# An antibody Fv against a cyanobacterial FHA domain

The target is an FHA domain-containing protein from Cyanophyceae: MSQPTQPDSVTQLQAHQPRLVHVRTGTVVQIPRHQNVLLMGKPNDHLPPDINVAVFPDADVVSRIHARLVVQDAQLAIEDMGSTNGTYVNGQRLRPGERCSLQVGDWIALGKEDKVTFLLQQE

The starting Fv, with heavy (H:) and light (L:) chains each numbered sequentially, is: VH: EVQLVESGGGLVQPGGSLRLSCAASGFTLSNAYMHWVRQSPGKGLEWVARILPVIGSTRYADSVKGRFTISADTSKNTAYLQMNSLRAEDTAIYYCSRQQGDSGDGANYWGQGTLVTVSS VL: DIQMTQSPILLSASVGDRVTITCRASQDISNYLAWYQQRTNGSPRLLIYSATNLQSGVPSRFSGSRSGTDFTLTISSLQPEDIADYYCQQMYSSPYTFGAGTKVEIK

All structures here are computed, and so is every verdict on whether a mutation strengthens, weakens or maintains binding; nothing was measured.

## The loops facing D58, R24 and E113

H:L29I + H:Q99R + L:Y96F is predicted to boost binding and becomes the parent sequence. H:Q99 in CDR-H3 makes no lasting contact, whereas arginine forms a salt bridge with the target's D58 (target residues carry no prefix), despite the like charges of R24 and K115 nearby. L:F96 still lies against E113 but lacks the tyrosine's hydrogen bond, and H:29 stays off the target. The salt bridge is a plausible source of the gain, though it is not tested alone.

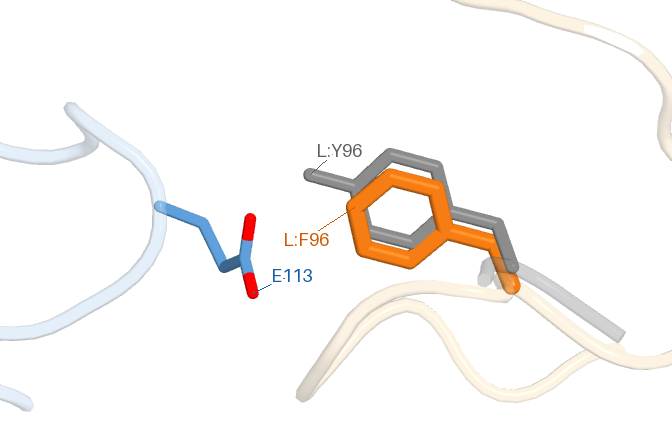
L:Y96F beside E113, with the old side chain gray, the new one orange and target residues blue. Throughout, dashed lines are the polar contacts of just the one model drawn; the text goes by what most predictions agree on, which may be fewer bonds.

H:N31Y + H:G101D ranks lower than the parent sequence. H:N31 in CDR-H1 rests against R24 and hydrogen-bonds to its backbone; tyrosine trades this for contact with V23. H:G101 grazes R24 and P57, while aspartate finds no steady partner, and H:I55 loses touch with D114. The added charge seems to earn nothing to offset these losses.

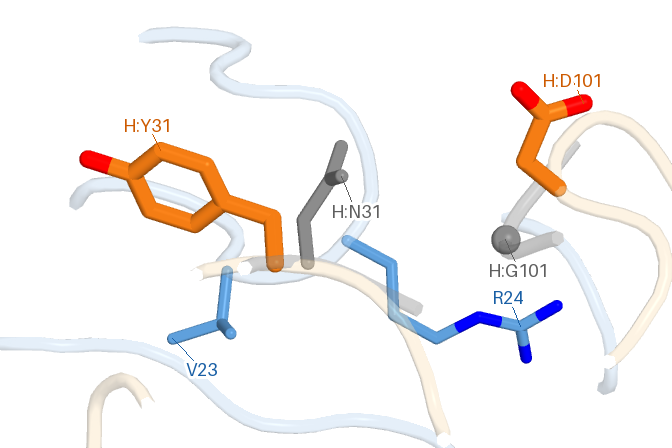
H:N31Y + H:G101D with V23 and R24.

For H:L52R + H:G101P + L:S93T, the predicted effect is strongly negative. In CDR-H2, arginine replaces a marginal leucine contact with hydrogen bonds to T117 and the D114 backbone. The proline meets R24, and L:T93 keeps the serine's bond to E113 while touching K112. However, H:Y33 parts from R24 and L:Y32 loses its bond to the D58 backbone. The new contacts may come at the expense of a better overall fit.

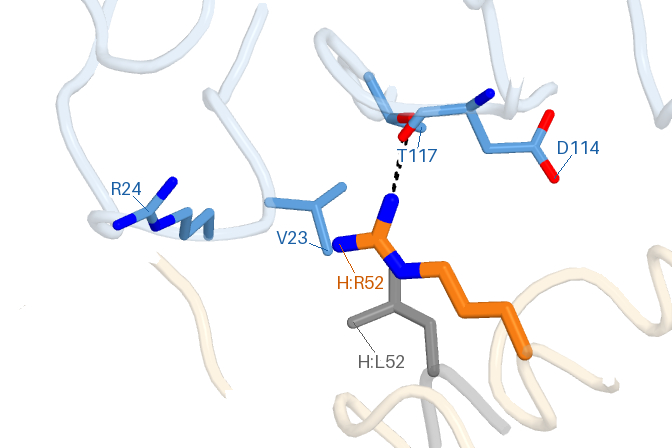
H:L52R with V23, R24, D114 and T117.

## The acidic patches at D58–D60 and E113–D114

H:D105E + L:Y32K + L:S93E ranks far lower, and no reliable complex is predicted. In the parent sequence, L:Y32 of CDR-L1 lies across D58, D60, V61 and K115, hydrogen-bonding to D60 and the D58 backbone. Lysine lacks that broad ring, and glutamate at L:93 would confront E113 with its own charge. Either could matter more than the change at H:105, which had no steady contact.

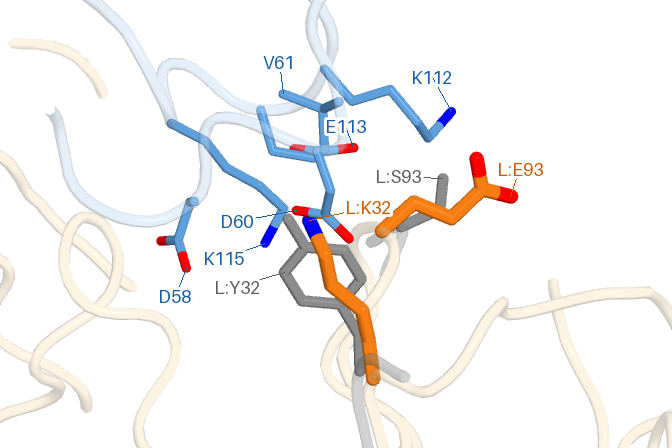
L:Y32K + L:S93E laid onto the parent's pose, with D58, D60, V61, K112, E113 and K115.

H:R50T + L:S94Q is predicted to diminish binding sharply, leaving the binding geometry uncertain. H:R50 normally forms a salt bridge with D114 and bonds to the E113 backbone, while L:S94 in CDR-L3 holds E113 through both backbone and side chain. Threonine has neither arginine's reach nor its charge, and glutamine may be too long to stand in for serine.

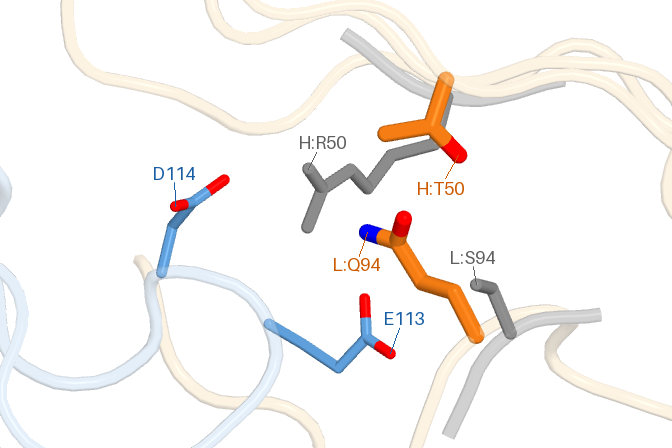
H:R50T + L:S94Q laid onto the parent's pose, with E113 and D114.

H:N31K + H:L52P + H:S57Q also ranks far lower and cannot be placed dependably on the target. It replaces the asparagine bonded to R24 and the serine bonded to D114. H:L52 only brushes V23 and D114, but proline there could distort CDR-H2.

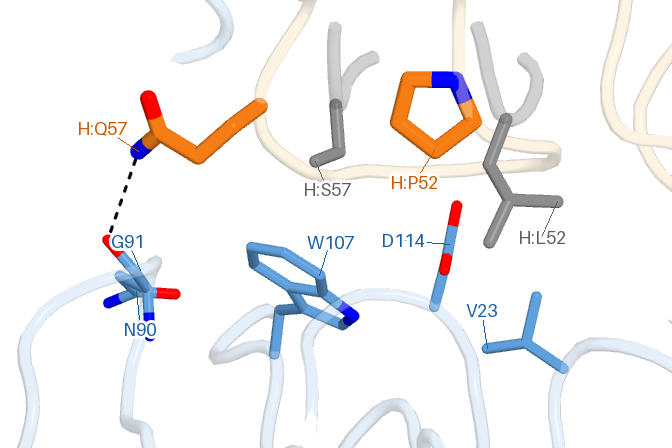
H:L52P + H:S57Q with V23, N90, G91, W107 and D114.

The predicted effect of L:Y32R + L:S94G is negative. Arginine forms salt bridges with D58 and D60, but gives up the ring's contact with V61 and brings positive charge close to K115. Glycine keeps the backbone bond to E113 and loses the side-chain one. Matching the acidic patch's charge apparently does not repay these combined losses.

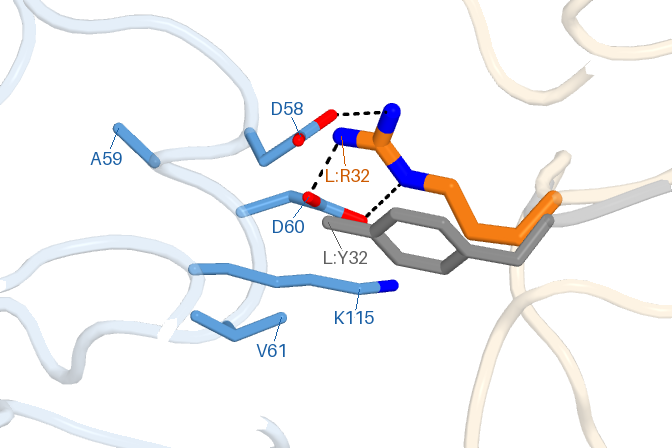
L:Y32R with D58, A59, D60, V61 and K115.

H:R59G + L:Y32W is predicted to diminish binding greatly. Glycine erases the salt bridges from H:R59 to E113 and D114. Tryptophan retains much of the tyrosine's footprint, including a bond to D60, but misses V61 and the D58 backbone bond. L:S93 and L:S94 also lose hydrogen bonds to E113. Although H:R50 gains a salt bridge to E113 and the L:Y92 backbone bonds to K115, the disturbed network around E113 is a likely liability.

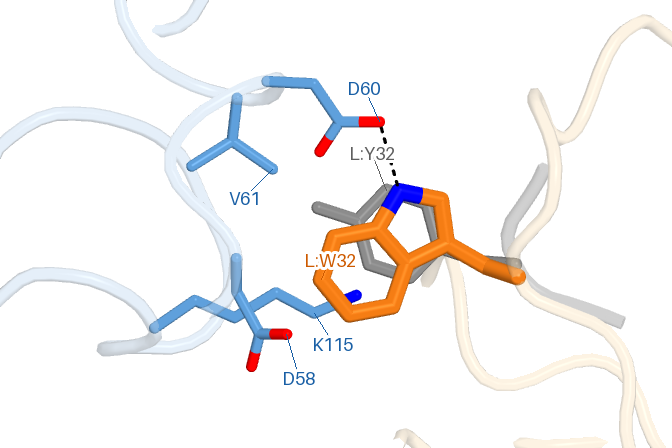
L:Y32W with D58, D60, V61 and K115.

## The heavy-chain loops along V23, R24 and W107

H:N31W + H:S57K ranks far lower, with no trustworthy model of the complex. Small polar residues bonded to R24 and D114 give way to much larger ones. Lysine might seem a natural partner for D114, but H:R50 and H:R59 already engage it, so another cation may crowd the site.

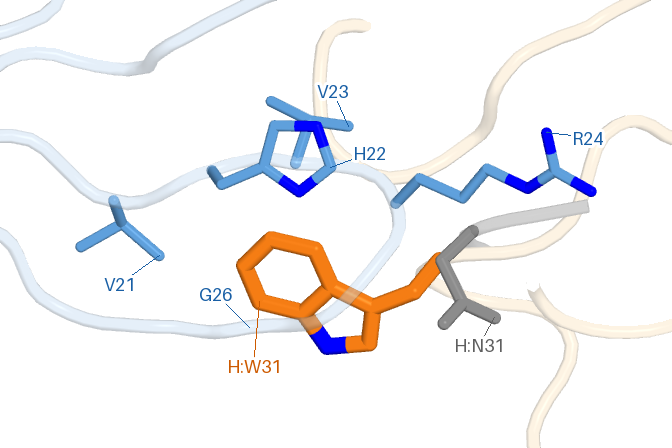
H:N31W with V21, H22, V23, R24 and G26.

H:G101Q + H:G104L + L:S93K has a strongly negative predicted effect, and its placement is unresolved. The two CDR-H3 glycines only skim R24, P57 and D58, so they may matter for loop shape or clearance. Lysine also replaces the serine bonded to E113, and the effects cannot be separated.

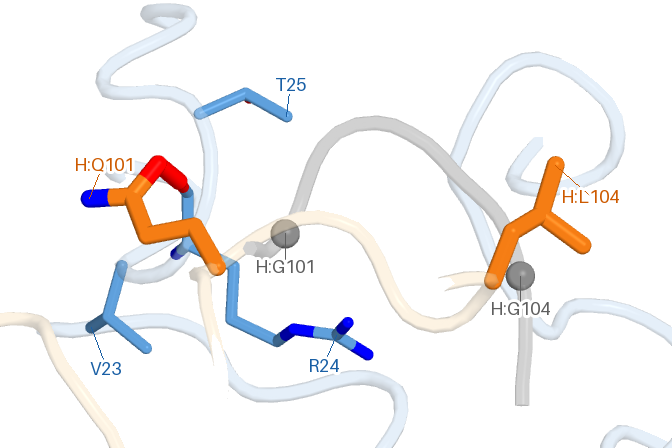
H:G101Q + H:G104L with V23, R24 and T25.

H:I55D + H:S57Y + H:R99Y is predicted to diminish binding severely and yields no credible docking. H:I55 sits against W107, D114 and T117, where aspartate would replace a hydrophobic surface with a charge likely to repel D114. The tyrosines remove both the serine that bonds to D114 and the arginine that pairs with D58.

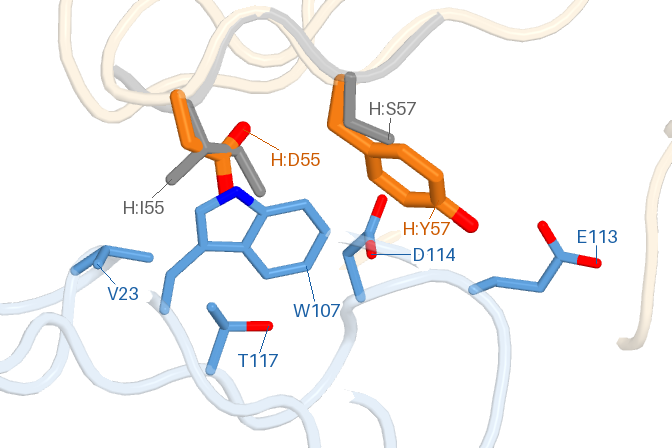
H:I55D + H:S57Y laid onto the parent's pose, with V23, W107, E113, D114 and T117.

H:N31R + L:S30N ranks higher and is carried forward as the parent sequence. Arginine stretches along V23, R24 and G26, bonding to the backbone of V23 instead of R24. L:N30 preserves the serine's bond to D60, while L:Y32 loses its bond to the D58 backbone. The wider contact at H:31 may help, but either mutation could be responsible.

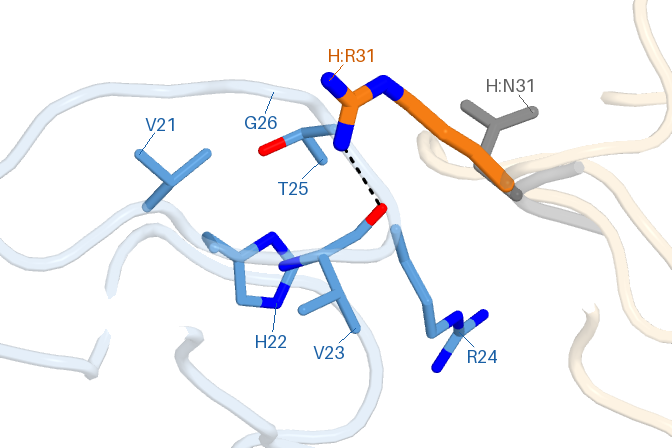
H:N31R with V21, H22, V23, R24, T25 and G26.

## CDR-H1 and its neighbours between R24 and D114

H:R31N + H:Y33F leaves predicted binding about unchanged, and the parent sequence stays. The restored asparagine bonds to the R24 backbone again. H:Y33 touches R24 and hydrogen-bonds to the backbone of E113, D114 and K115; phenylalanine cannot make those bonds but lies against R24 and D114. The hydroxyl therefore appears dispensable in this setting.

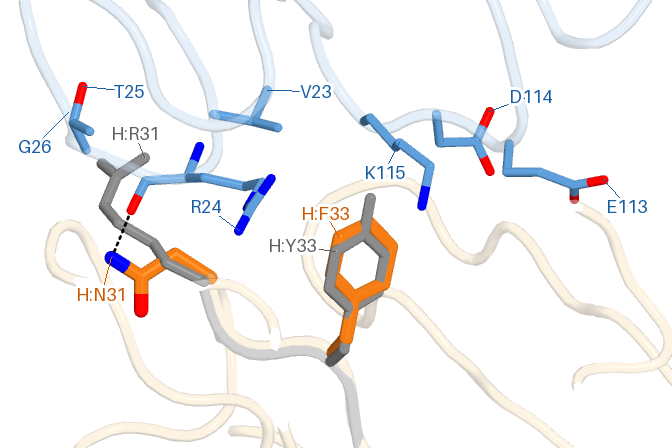
H:R31N + H:Y33F with V23, R24, T25, G26, E113, D114 and K115.

H:Y33G + H:S103N ranks far lower. Neither new residue holds a steady contact, and the Fv adopts a different pose. Since H:S103 only grazed P57, the likelier cause is loss of the ring that spans R24 and the E113–K115 loop.

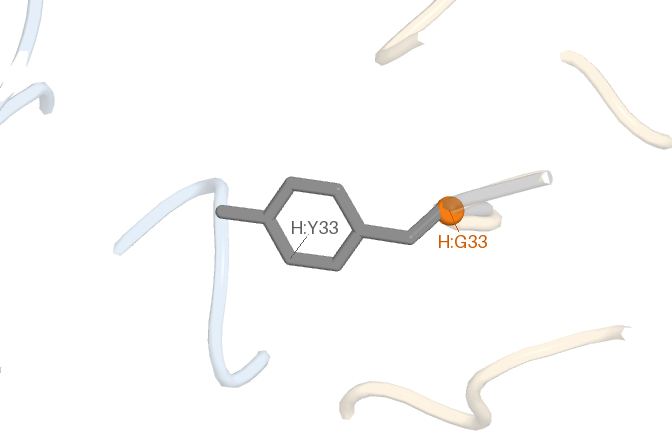
H:Y33G, with the old binder laid onto the new pose and no target residue close enough to be drawn.

For H:Y33Q + H:S57P + L:Y92W, the predicted effect is strongly negative, and no convincing complex emerges. Glutamine removes the ring at H:33, while proline removes the hydroxyl of H:S57, which bonds to D114 and sits against W107. Tryptophan enlarges the light-chain residue resting on K112. Any of these could upset the fit.

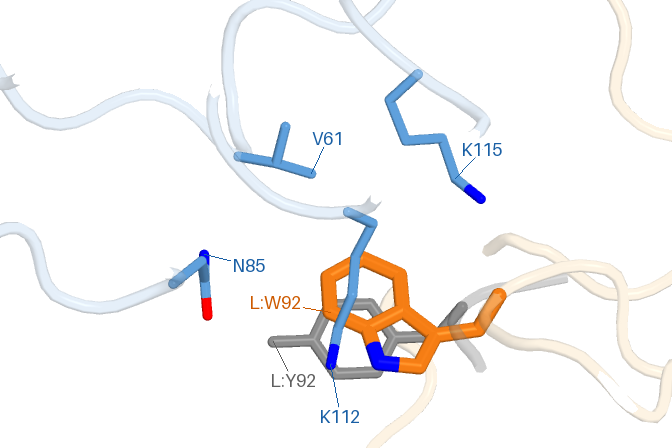
L:Y92W with V61, N85, K112 and K115.

H:R50S + H:L52T + H:S103E is predicted to diminish binding steeply, without a dependable pose. Serine cannot reproduce the arginine's salt bridge to D114, and threonine shortens a leucine that now touches R24. Glutamate adds negative charge near P57, next to the acidic D58. The result echoes the earlier variant lacking H:R50, though neither isolates that residue.

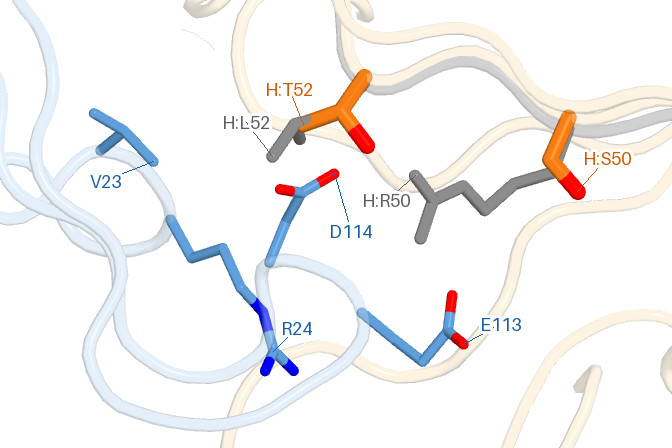
H:R50S + H:L52T laid onto the parent's pose, with V23, R24, E113 and D114.

H:R31N + H:A32Y + H:Y33F is predicted to boost binding and becomes the parent sequence. H:N31 touches R24 in place of arginine's longer footprint. H:F33 exchanges hydrogen bonds to the target backbone for contact with D114 and K115 while staying on R24, and H:I55 gains contact with T117. Because H:R31N + H:Y33F alone was neutral, H:A32Y makes the difference in this background. Like the alanine, the tyrosine has no steady target contact, so the contacts do not explain its benefit; it may support the shape of CDR-H1.

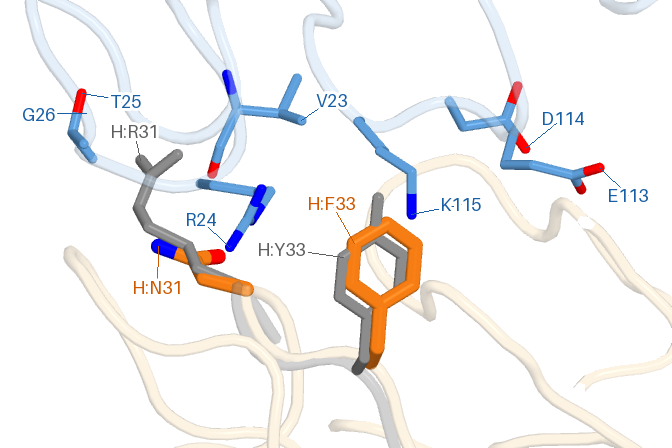
H:R31N + H:Y33F with V23, R24, T25, G26, E113, D114 and K115.

## What the target asks of a binder

The best design carries H:L29I + H:A32Y + H:Y33F + H:Q99R + L:S30N + L:Y96F. It ranks far higher than the start, and its interface is predicted with confidence.

Its sequence is: VH: EVQLVESGGGLVQPGGSLRLSCAASGFTISNYFMHWVRQSPGKGLEWVARILPVIGSTRYADSVKGRFTISADTSKNTAYLQMNSLRAEDTAIYYCSRRQGDSGDGANYWGQGTLVTVSS VL: DIQMTQSPILLSASVGDRVTITCRASQDINNYLAWYQQRTNGSPRLLIYSATNLQSGVPSRFSGSRSGTDFTLTISSLQPEDIADYYCQQMYSSPFTFGAGTKVEIK

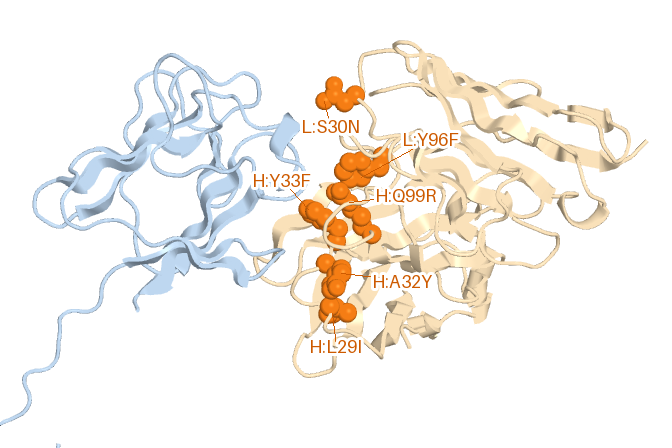
The whole final complex, with the target pale blue, the binder pale orange and side chains that differ from the start as orange spheres.

The predictions favor arginines at H:50 and H:59 facing E113 and D114, supported by small hydrogen-bonding serines at H:57, L:93 and L:94. Around D58 and D60, they favor arginine at H:99, a small polar residue at L:30 and tyrosine at L:32, whose ring also covers V61 and K115.

An aromatic ring at H:33 belongs between R24 and the E113–K115 loop, but there, as at L:96, a hydroxyl seems optional. H:31 accommodates asparagine or arginine, and tyrosine at H:32 helps alongside H:N31 and H:F33. Hydrophobic H:V54 and H:I55 cover V23 and W107, and L:Y92 rests on K112.

The predictions disfavor shortening the CDR-H2 arginines, removing the rings at H:33 or L:32, replacing H:S57 or the CDR-H3 glycines, and placing acidic side chains near the target's acidic patches. These warnings all rest on combined mutations, so they are firmer about the pattern than about any single residue.